User: How does this starting antibody Fv sit on its target, an S4 domain-containing protein from Gammaproteobacteria?

Target: MTQEINLKSEISATHTGLRLDQALAELFPDYSRTRIKEWILDGKVSVDGTVVNKPREKVLESQEIEV

Starting design: VH: QVQLQESGPGLVKPSETLSLTCTVSGGSIDDGAYYWGWIRQPPGKGLEWIGSIYYTGKAYYNPSLKSRVTISVDTSKNQFSLKMNSMTAADTAVYYCARSEVLYGSDNPPRGFLAFYYWGQGTLVTVSS VL: QSALTQPPSVSGAPGQRVAISCTGSSANNVNRDRVHWYQQLPRTAPKLLIYGNNNRPSGVPDRFSGSQSGTSASLVITGLQPEDEADYFCQSSGKSYKYKVFGTGTKVTVL

Structure prediction before any mutation:
Amino acid sequence: MTQEINLKSEISATHTGLRLDQALAELFPDYSRTRIKEWILDGKVSVDGTVVNKPREKVLESQEIEV
Amino acid sequence: QVQLQESGPGLVKPSETLSLTCTVSGGSIDDGAYYWGWIRQPPGKGLEWIGSIYYTGKAYYNPSLKSRVTISVDTSKNQFSLKMNSMTAADTAVYYCARSEVLYGSDNPPRGFLAFYYWGQGTLVTVSS
Amino acid sequence: QSALTQPPSVSGAPGQRVAISCTGSSANNVNRDRVHWYQQLPRTAPKLLIYGNNNRPSGVPDRFSGSQSGTSASLVITGLQPEDEADYFCQSSGKSYKYKVFGTGTKVTVL
């Protein structure tokens, strides 16, 4: 059985404008920014149901992030 | 410099559907930094947020209007659009399109605030038989 | 449905101080999302005047300032000028940040 990480969070006003990789690192502190960046580049992160593979994409309030 | 321009009919009959388009120039809708919004203002009254859309097509709506509003984006034309069904006289208003963008305050580290910084000039829509 | 409550009008003589309140309910959580303020001169589109923690965009005079506490926020205009005669709207998000709520609007009259 593969290891599945199923992480969800909604972007709040306090995270608006952060890079996607930085926002995820703050939301999920158990994982390094480097590990999170790899997930994003590998297409394992979605924003409001659409895959985003750019670690530098800025997040906006109300967006739902899923890994 | 980004500019927004509303277009569509100025007159709509009761019960029919309003269709408005906002054309964006000097910038791109296909950009992950922005929400694109519709706001209306009945003559002599206040502002009402109708909804906003992200470039992916994800939209958020005012709950009081959600049942009859659809906002869409066409990134190839650099436009986003409003459709509002079942128009009544109460829907007579100036309709604005606007870009909500991240502005930074003095926090350390900097935090962003989404605000409607760029507005179209507005278009009056009158609902009359 | 829910709007942020503002006084319908305030007035002052040139040079005076006026303040505009913006009050939310439990559905409109002013203290979570910081308040934005828009100025609307007659027959024009709204213009962003203040955002977040009383921040002024470039070109907005420092006589405009804002604050918030709990479910209430204020816009303060000091040194009132004739060109400040306009409508002013506050704006915040709902509890979920998924929608935006404008205030009822305040007409500022310069005497």

Expert: All structures and binding outcomes here are computed, not measured. Numbering runs sequentially along each chain.

Heavy-chain CDR-H3 lies along the target's Thr14 to Gly17, with its Arg111 reaching target Glu26. Heavy-chain Tyr35, Tyr54 and Leu114 surround target Leu60, while light-chain Lys100 forms a salt bridge with target Glu61.

User: Is arginine in place of heavy-chain Tyr60 likely to hurt the interaction?

Expert: No, it is predicted to help. This CDR-H2 position keeps its hydrogen bond to the backbone of target Ser62, though the ring's packing goes. Light-chain Tyr97 loses some contacts, but light-chain Asp33 no longer sits close to the like-charged target Glu61. Positive charge plausibly suits this acidic neighbourhood. The variant becomes the template for further swaps.

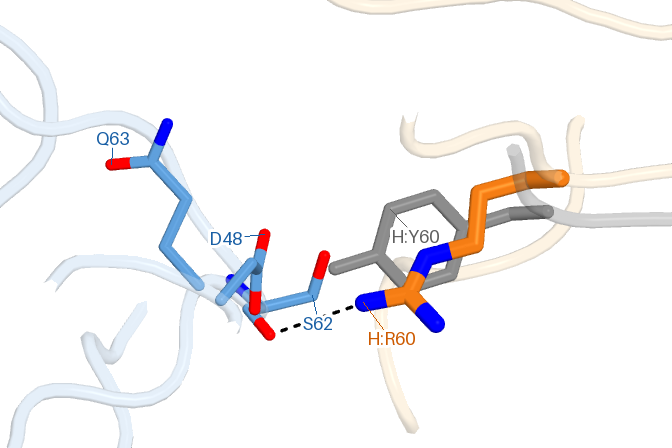
Arginine in place of heavy-chain Tyr60 near target Asp48, Ser62 and Gln63, with the old side chain gray, the new orange and target residues blue. Throughout, dashed lines are the polar contacts of just the one model drawn; the description keeps to bonds found in a majority of the models.

User: Is phenylalanine in place of light-chain Tyr97, with glycine in place of light-chain Lys98, an upgrade?

Expert: No, a predicted downgrade. In CDR-L3, the tyrosine rests against target Ala13 and Glu61, whereas phenylalanine only grazes target Glu10 and Ser62. Position 98 makes little contact either way. Heavy-chain Leu114 also leaves target Leu60, and new heavy-chain contacts with target Ser62 apparently don't compensate. Neither swap can be blamed alone.

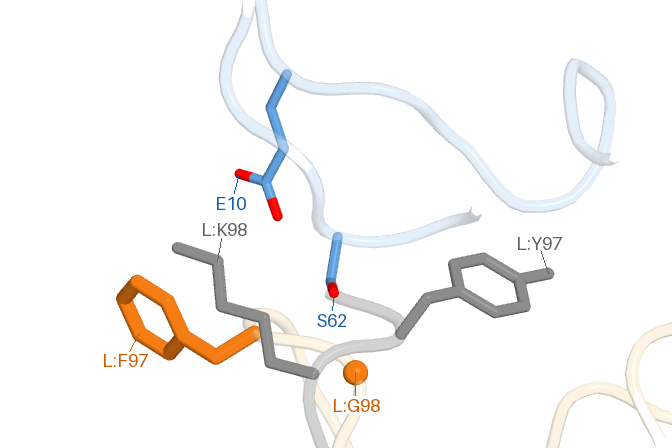
Phenylalanine and glycine in place of light-chain Tyr97 and Lys98 near target Glu10 and Ser62, with the old binder overlaid on the new pose.

User: Does histidine in place of heavy-chain Tyr34 make the binder stick better?

Expert: No, predicted binding stays roughly where it is. Either ring merely brushes target Leu60 from CDR-H1. Elsewhere, gains including a salt bridge from light-chain Lys98 to target Glu64 may offset the lost hydrogen bond between heavy-chain Tyr54 and target Gln63. The template stands.

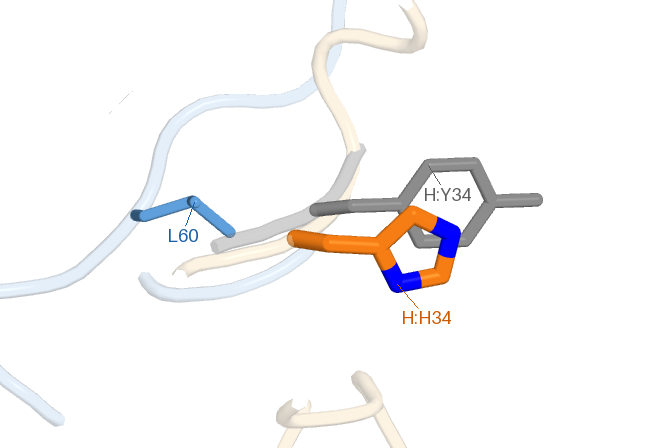
Histidine in place of heavy-chain Tyr34, beside target Leu60.

User: Would serine in place of heavy-chain Val102, plus histidine in place of light-chain Lys100, hurt?

Expert: Yes, the prediction is far worse, with no reliable pose. In the template, the CDR-H3 valine sits against target Gly17 and the CDR-L3 lysine pairs with target Glu61. Serine offers less nonpolar surface, and histidine is shorter than lysine and mostly uncharged, so either could be responsible.

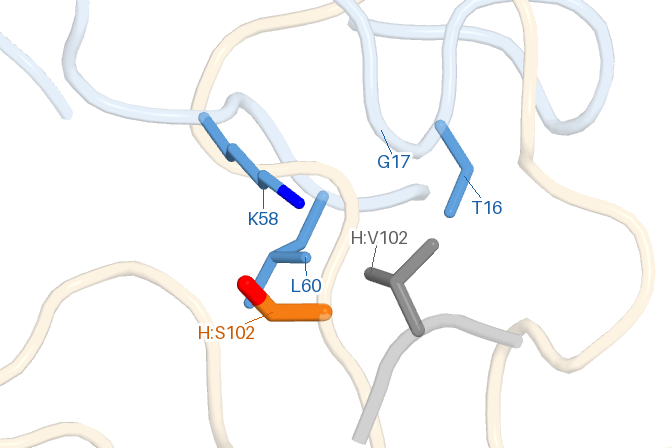
Serine in place of heavy-chain Val102, overlaid on the earlier pose near target Thr16, Gly17, Lys58 and Leu60.

User: Is tryptophan in place of heavy-chain Tyr104 an upgrade?

Expert: No, a large predicted downgrade, leaving the placement uncertain. This CDR-H3 tyrosine lies against target Gly17 and hydrogen-bonds to both its backbone and target Lys58. Tryptophan is bulkier and lacks the hydroxyl, so it probably cannot reproduce that arrangement.

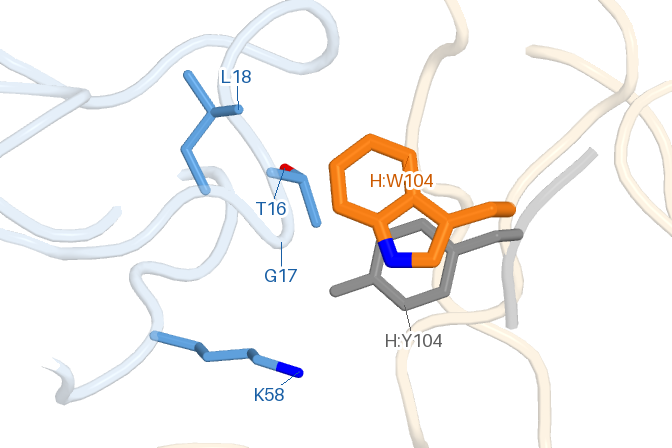
Tryptophan in place of heavy-chain Tyr104, with target Thr16, Gly17, Leu18 and Lys58.

User: Does asparagine in place of heavy-chain Leu114 improve binding?

Expert: No, predicted binding is much worse, and no convincing pose emerges. The leucine, in CDR-H3, nestles among target Thr16, Leu60 and Glu61. A polar amide is probably a poor substitute for that hydrophobic packing.

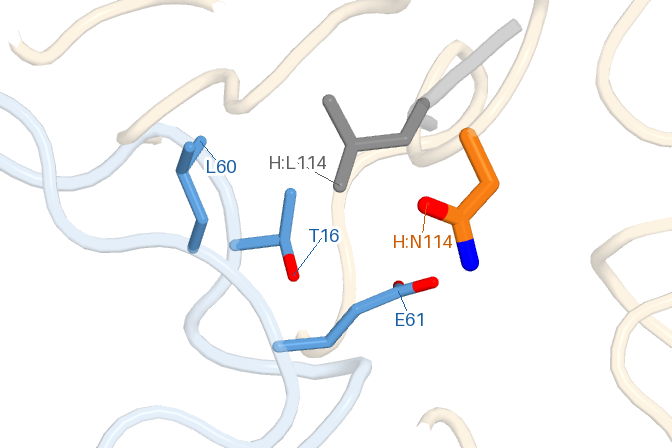
Asparagine in place of heavy-chain Leu114, overlaid on the earlier pose near target Thr16, Leu60 and Glu61.

User: Is phenylalanine in place of heavy-chain Leu114 likely to hurt?

Expert: Yes, badly in the prediction, again without a dependable pose. Being hydrophobic seems insufficient: the space among those three target residues may fit a branched leucine but not a larger, flat ring.

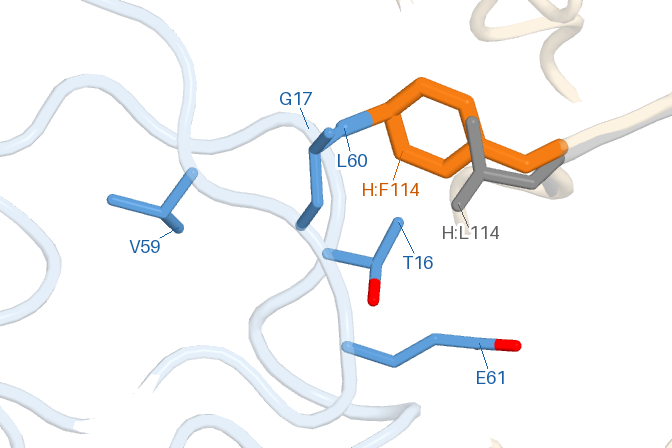
Phenylalanine in place of heavy-chain Leu114, with target Thr16, Gly17, Val59, Leu60 and Glu61.

User: Is isoleucine in place of heavy-chain Gly32, with glycine in place of heavy-chain Arg60, an upgrade?

Expert: No, a steep predicted downgrade, with no trustworthy placement. Gly32 in CDR-H1 skims target Glu57, Lys58 and Leu60, and isoleucine might crowd or reshape the loop. Removing the arginine also forfeits its hydrogen bond to target Ser62. The two effects cannot be separated.

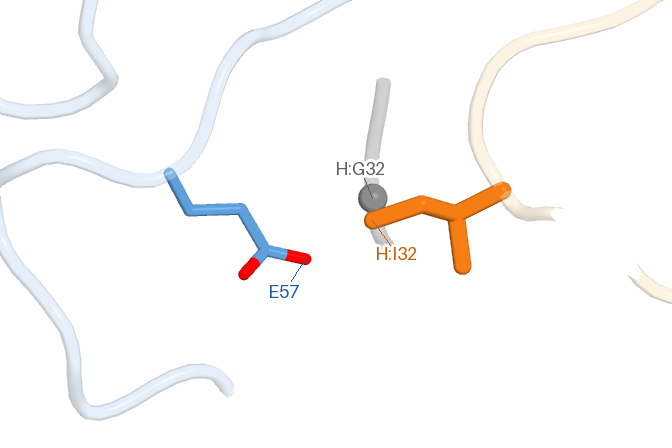
Isoleucine in place of heavy-chain Gly32, near target Glu57.

User: Does proline in place of heavy-chain Gly32, on its own, tighten binding?

Expert: No, it is predicted to weaken it greatly, and the pose is unresolved. Glycine's faint contacts don't explain this. The loop may need a backbone shape that glycine allows and proline forbids.

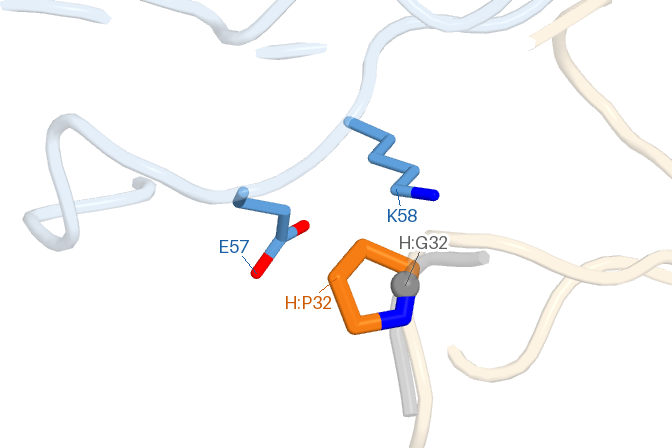
Proline in place of heavy-chain Gly32, overlaid on the earlier pose near target Glu57 and Lys58.

User: Would aspartate in place of heavy-chain Tyr35, with arginine in place of heavy-chain Tyr55, hurt?

Expert: No, the predicted interaction stays about the same. Position 35 in CDR-H1 gives up most of its contact with target Leu60, while position 55 in CDR-H2 trades a hydrogen bond with target Glu57 for a salt bridge. The two may cancel, and the template is unchanged.

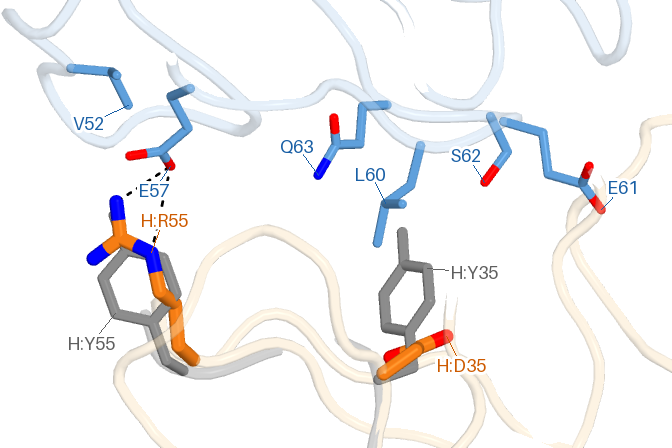
Aspartate and arginine in place of heavy-chain Tyr35 and Tyr55, with target Val52, Glu57, Leu60 and neighbours.

User: Is glutamine in place of heavy-chain Tyr34, with glycine in place of heavy-chain Pro110, an upgrade?

Expert: Yes, a predicted upgrade, and the new template. Position 34 still only brushes target Leu60. In CDR-H3, Pro110 has no consistent target contact, but glycine forms a backbone-to-backbone hydrogen bond with target Leu18. Glycine brings flexibility and the backbone NH that proline lacks, which could explain this, although neither swap is isolated.

Heavy-chain Ala33 now meets target Lys58, heavy-chain Arg111 bonds to the backbone of target Thr14, and light-chain Lys98 pairs with target Glu10. Heavy-chain Tyr54 loses its bond to target Gln63.

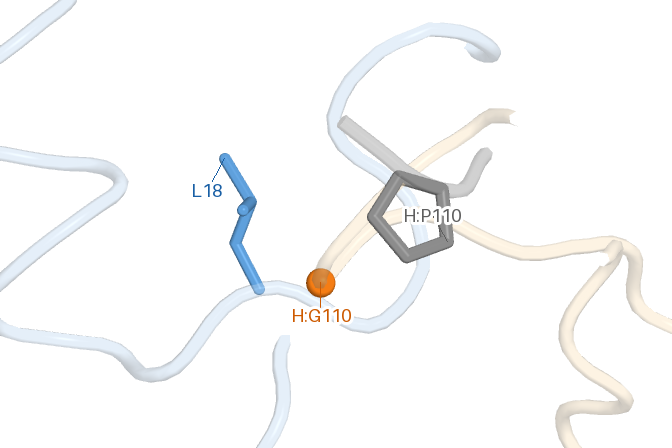
Glycine in place of heavy-chain Pro110 beside target Leu18, with the old binder overlaid on the new pose.

User: Does glycine in place of heavy-chain Ala33 make the binder stick better?

Expert: Yes, predicted binding improves, and this becomes the template. Alanine presses against target Lys58, while glycine only skims target Glu57, Lys58 and Leu60. Less contact doesn't itself explain the gain; perhaps CDR-H1 settles more easily without the methyl group.

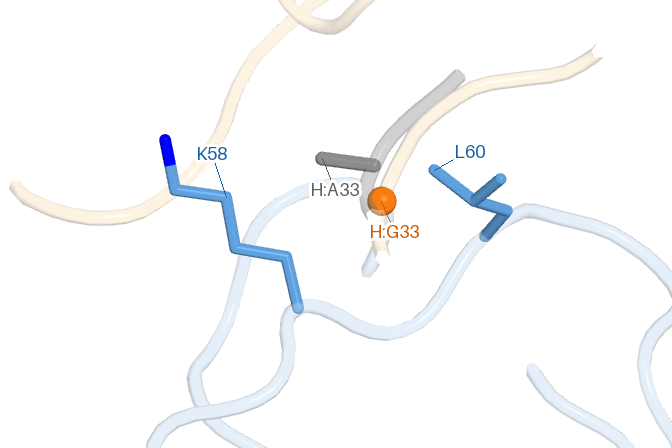
Glycine in place of heavy-chain Ala33, near target Lys58 and Leu60.

User: Is glutamine in place of heavy-chain Gly33 likely to hurt?

Expert: Yes, the predicted loss is large. Glutamine restores packing against target Lys58, but heavy-chain Arg60 loses a hydrogen bond to target Ser62. With glycine also ahead of alanine, this position seems to favor minimal bulk.

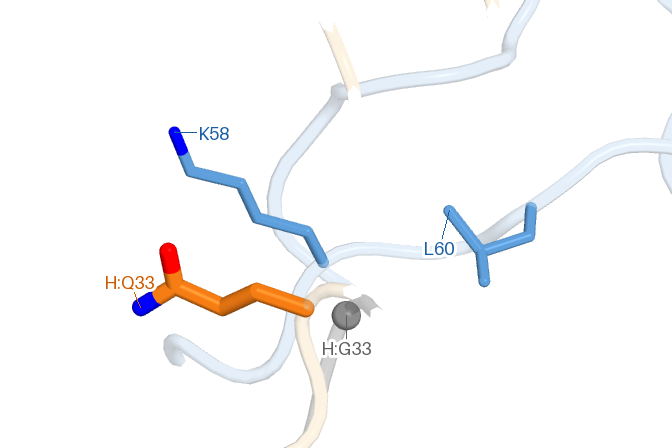
Glutamine in place of heavy-chain Gly33, near target Lys58 and Leu60.

User: Is lysine in place of heavy-chain Tyr54 an upgrade?

Expert: No, a major predicted downgrade. The template's CDR-H2 tyrosine hydrogen-bonds to target Glu57 and covers target Leu60. Lysine hardly reaches target Leu60 and Gln63 and forms no salt bridge, so its charge apparently cannot replace the ring and hydroxyl.

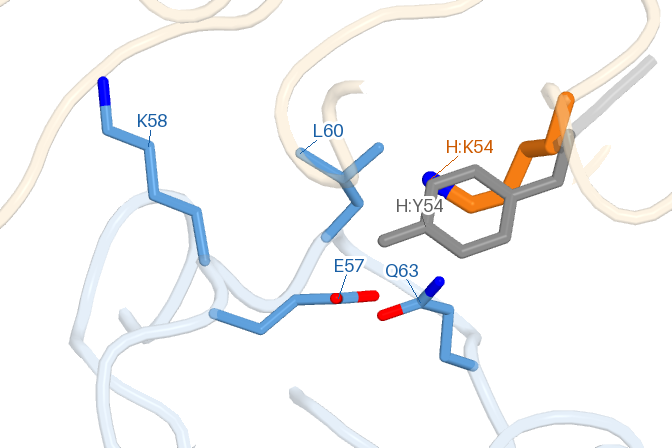
Lysine in place of heavy-chain Tyr54, with target Glu57, Lys58, Leu60 and Gln63.

User: Does proline in place of heavy-chain Gly32, with leucine in place of light-chain Ser93, improve binding?

Expert: No, predicted binding is far worse. Both turn glancing contacts into packing, proline against target Glu57 and the CDR-L3 leucine against target Glu61. However, heavy-chain Tyr54 and Tyr55 lose contacts with target Glu57, and heavy-chain Arg60 loses a bond to target Ser62. Proline alone fares badly on an earlier template, so leucine's part is unclear.

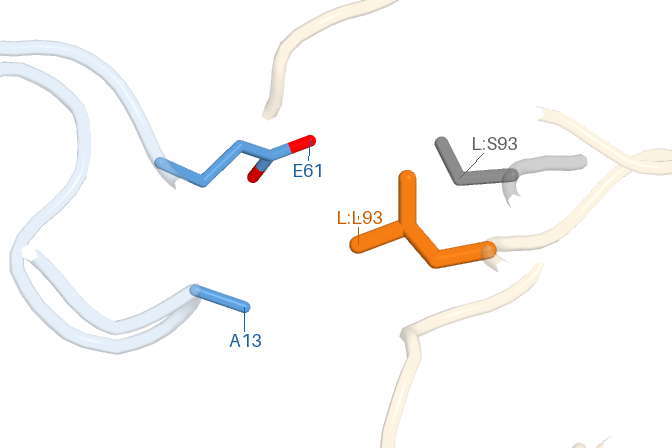
Leucine in place of light-chain Ser93, near target Ala13 and Glu61.

User: Which design is best overall, and what does this target want?

Expert: The best carries heavy-chain Gly33, Gln34, Arg60 and Gly110. It is predicted to bind far better than the start, with a confidently modelled interface.

Final design: VH: QVQLQESGPGLVKPSETLSLTCTVSGGSIDDGGQYWGWIRQPPGKGLEWIGSIYYTGKARYNPSLKSRVTISVDTSKNQFSLKMNSMTAADTAVYYCARSEVLYGSDNPGRGFLAFYYWGQGTLVTVSS VL: QSALTQPPSVSGAPGQRVAISCTGSSANNVNRDRVHWYQQLPRTAPKLLIYGNNNRPSGVPDRFSGSQSGTSASLVITGLQPEDEADYFCQSSGKSYKYKVFGTGTKVTVL

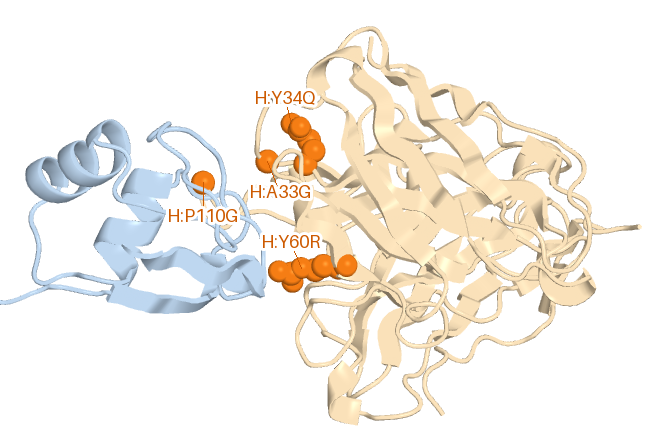
The final complex, with the target pale blue, the binder pale orange and side chains that differ from the start as orange spheres.

The predictions favor a CDR-H3 that hydrogen-bonds to the target's backbone between Thr14 and Leu18, using heavy-chain Tyr104, Gly110, Arg111 and Gly112. They favor leucine at heavy-chain 114 and tyrosine at heavy-chain 54 around target Leu60. Positive side chains meet the target's acids: heavy-chain Arg60 with target Asp48, heavy-chain Arg111 with target Glu26, and light-chain Lys100 with target Glu61. Heavy-chain Val102 and light-chain Tyr97 look worth keeping, though both change only in paired swaps.

Heavy-chain 34 appears tolerant, while 32 and 33 do best as glycine. The predictions argue against bulk or rigidity at those glycines, tryptophan at heavy-chain 104, a polar or aromatic replacement at heavy-chain 114, and lysine at heavy-chain 54.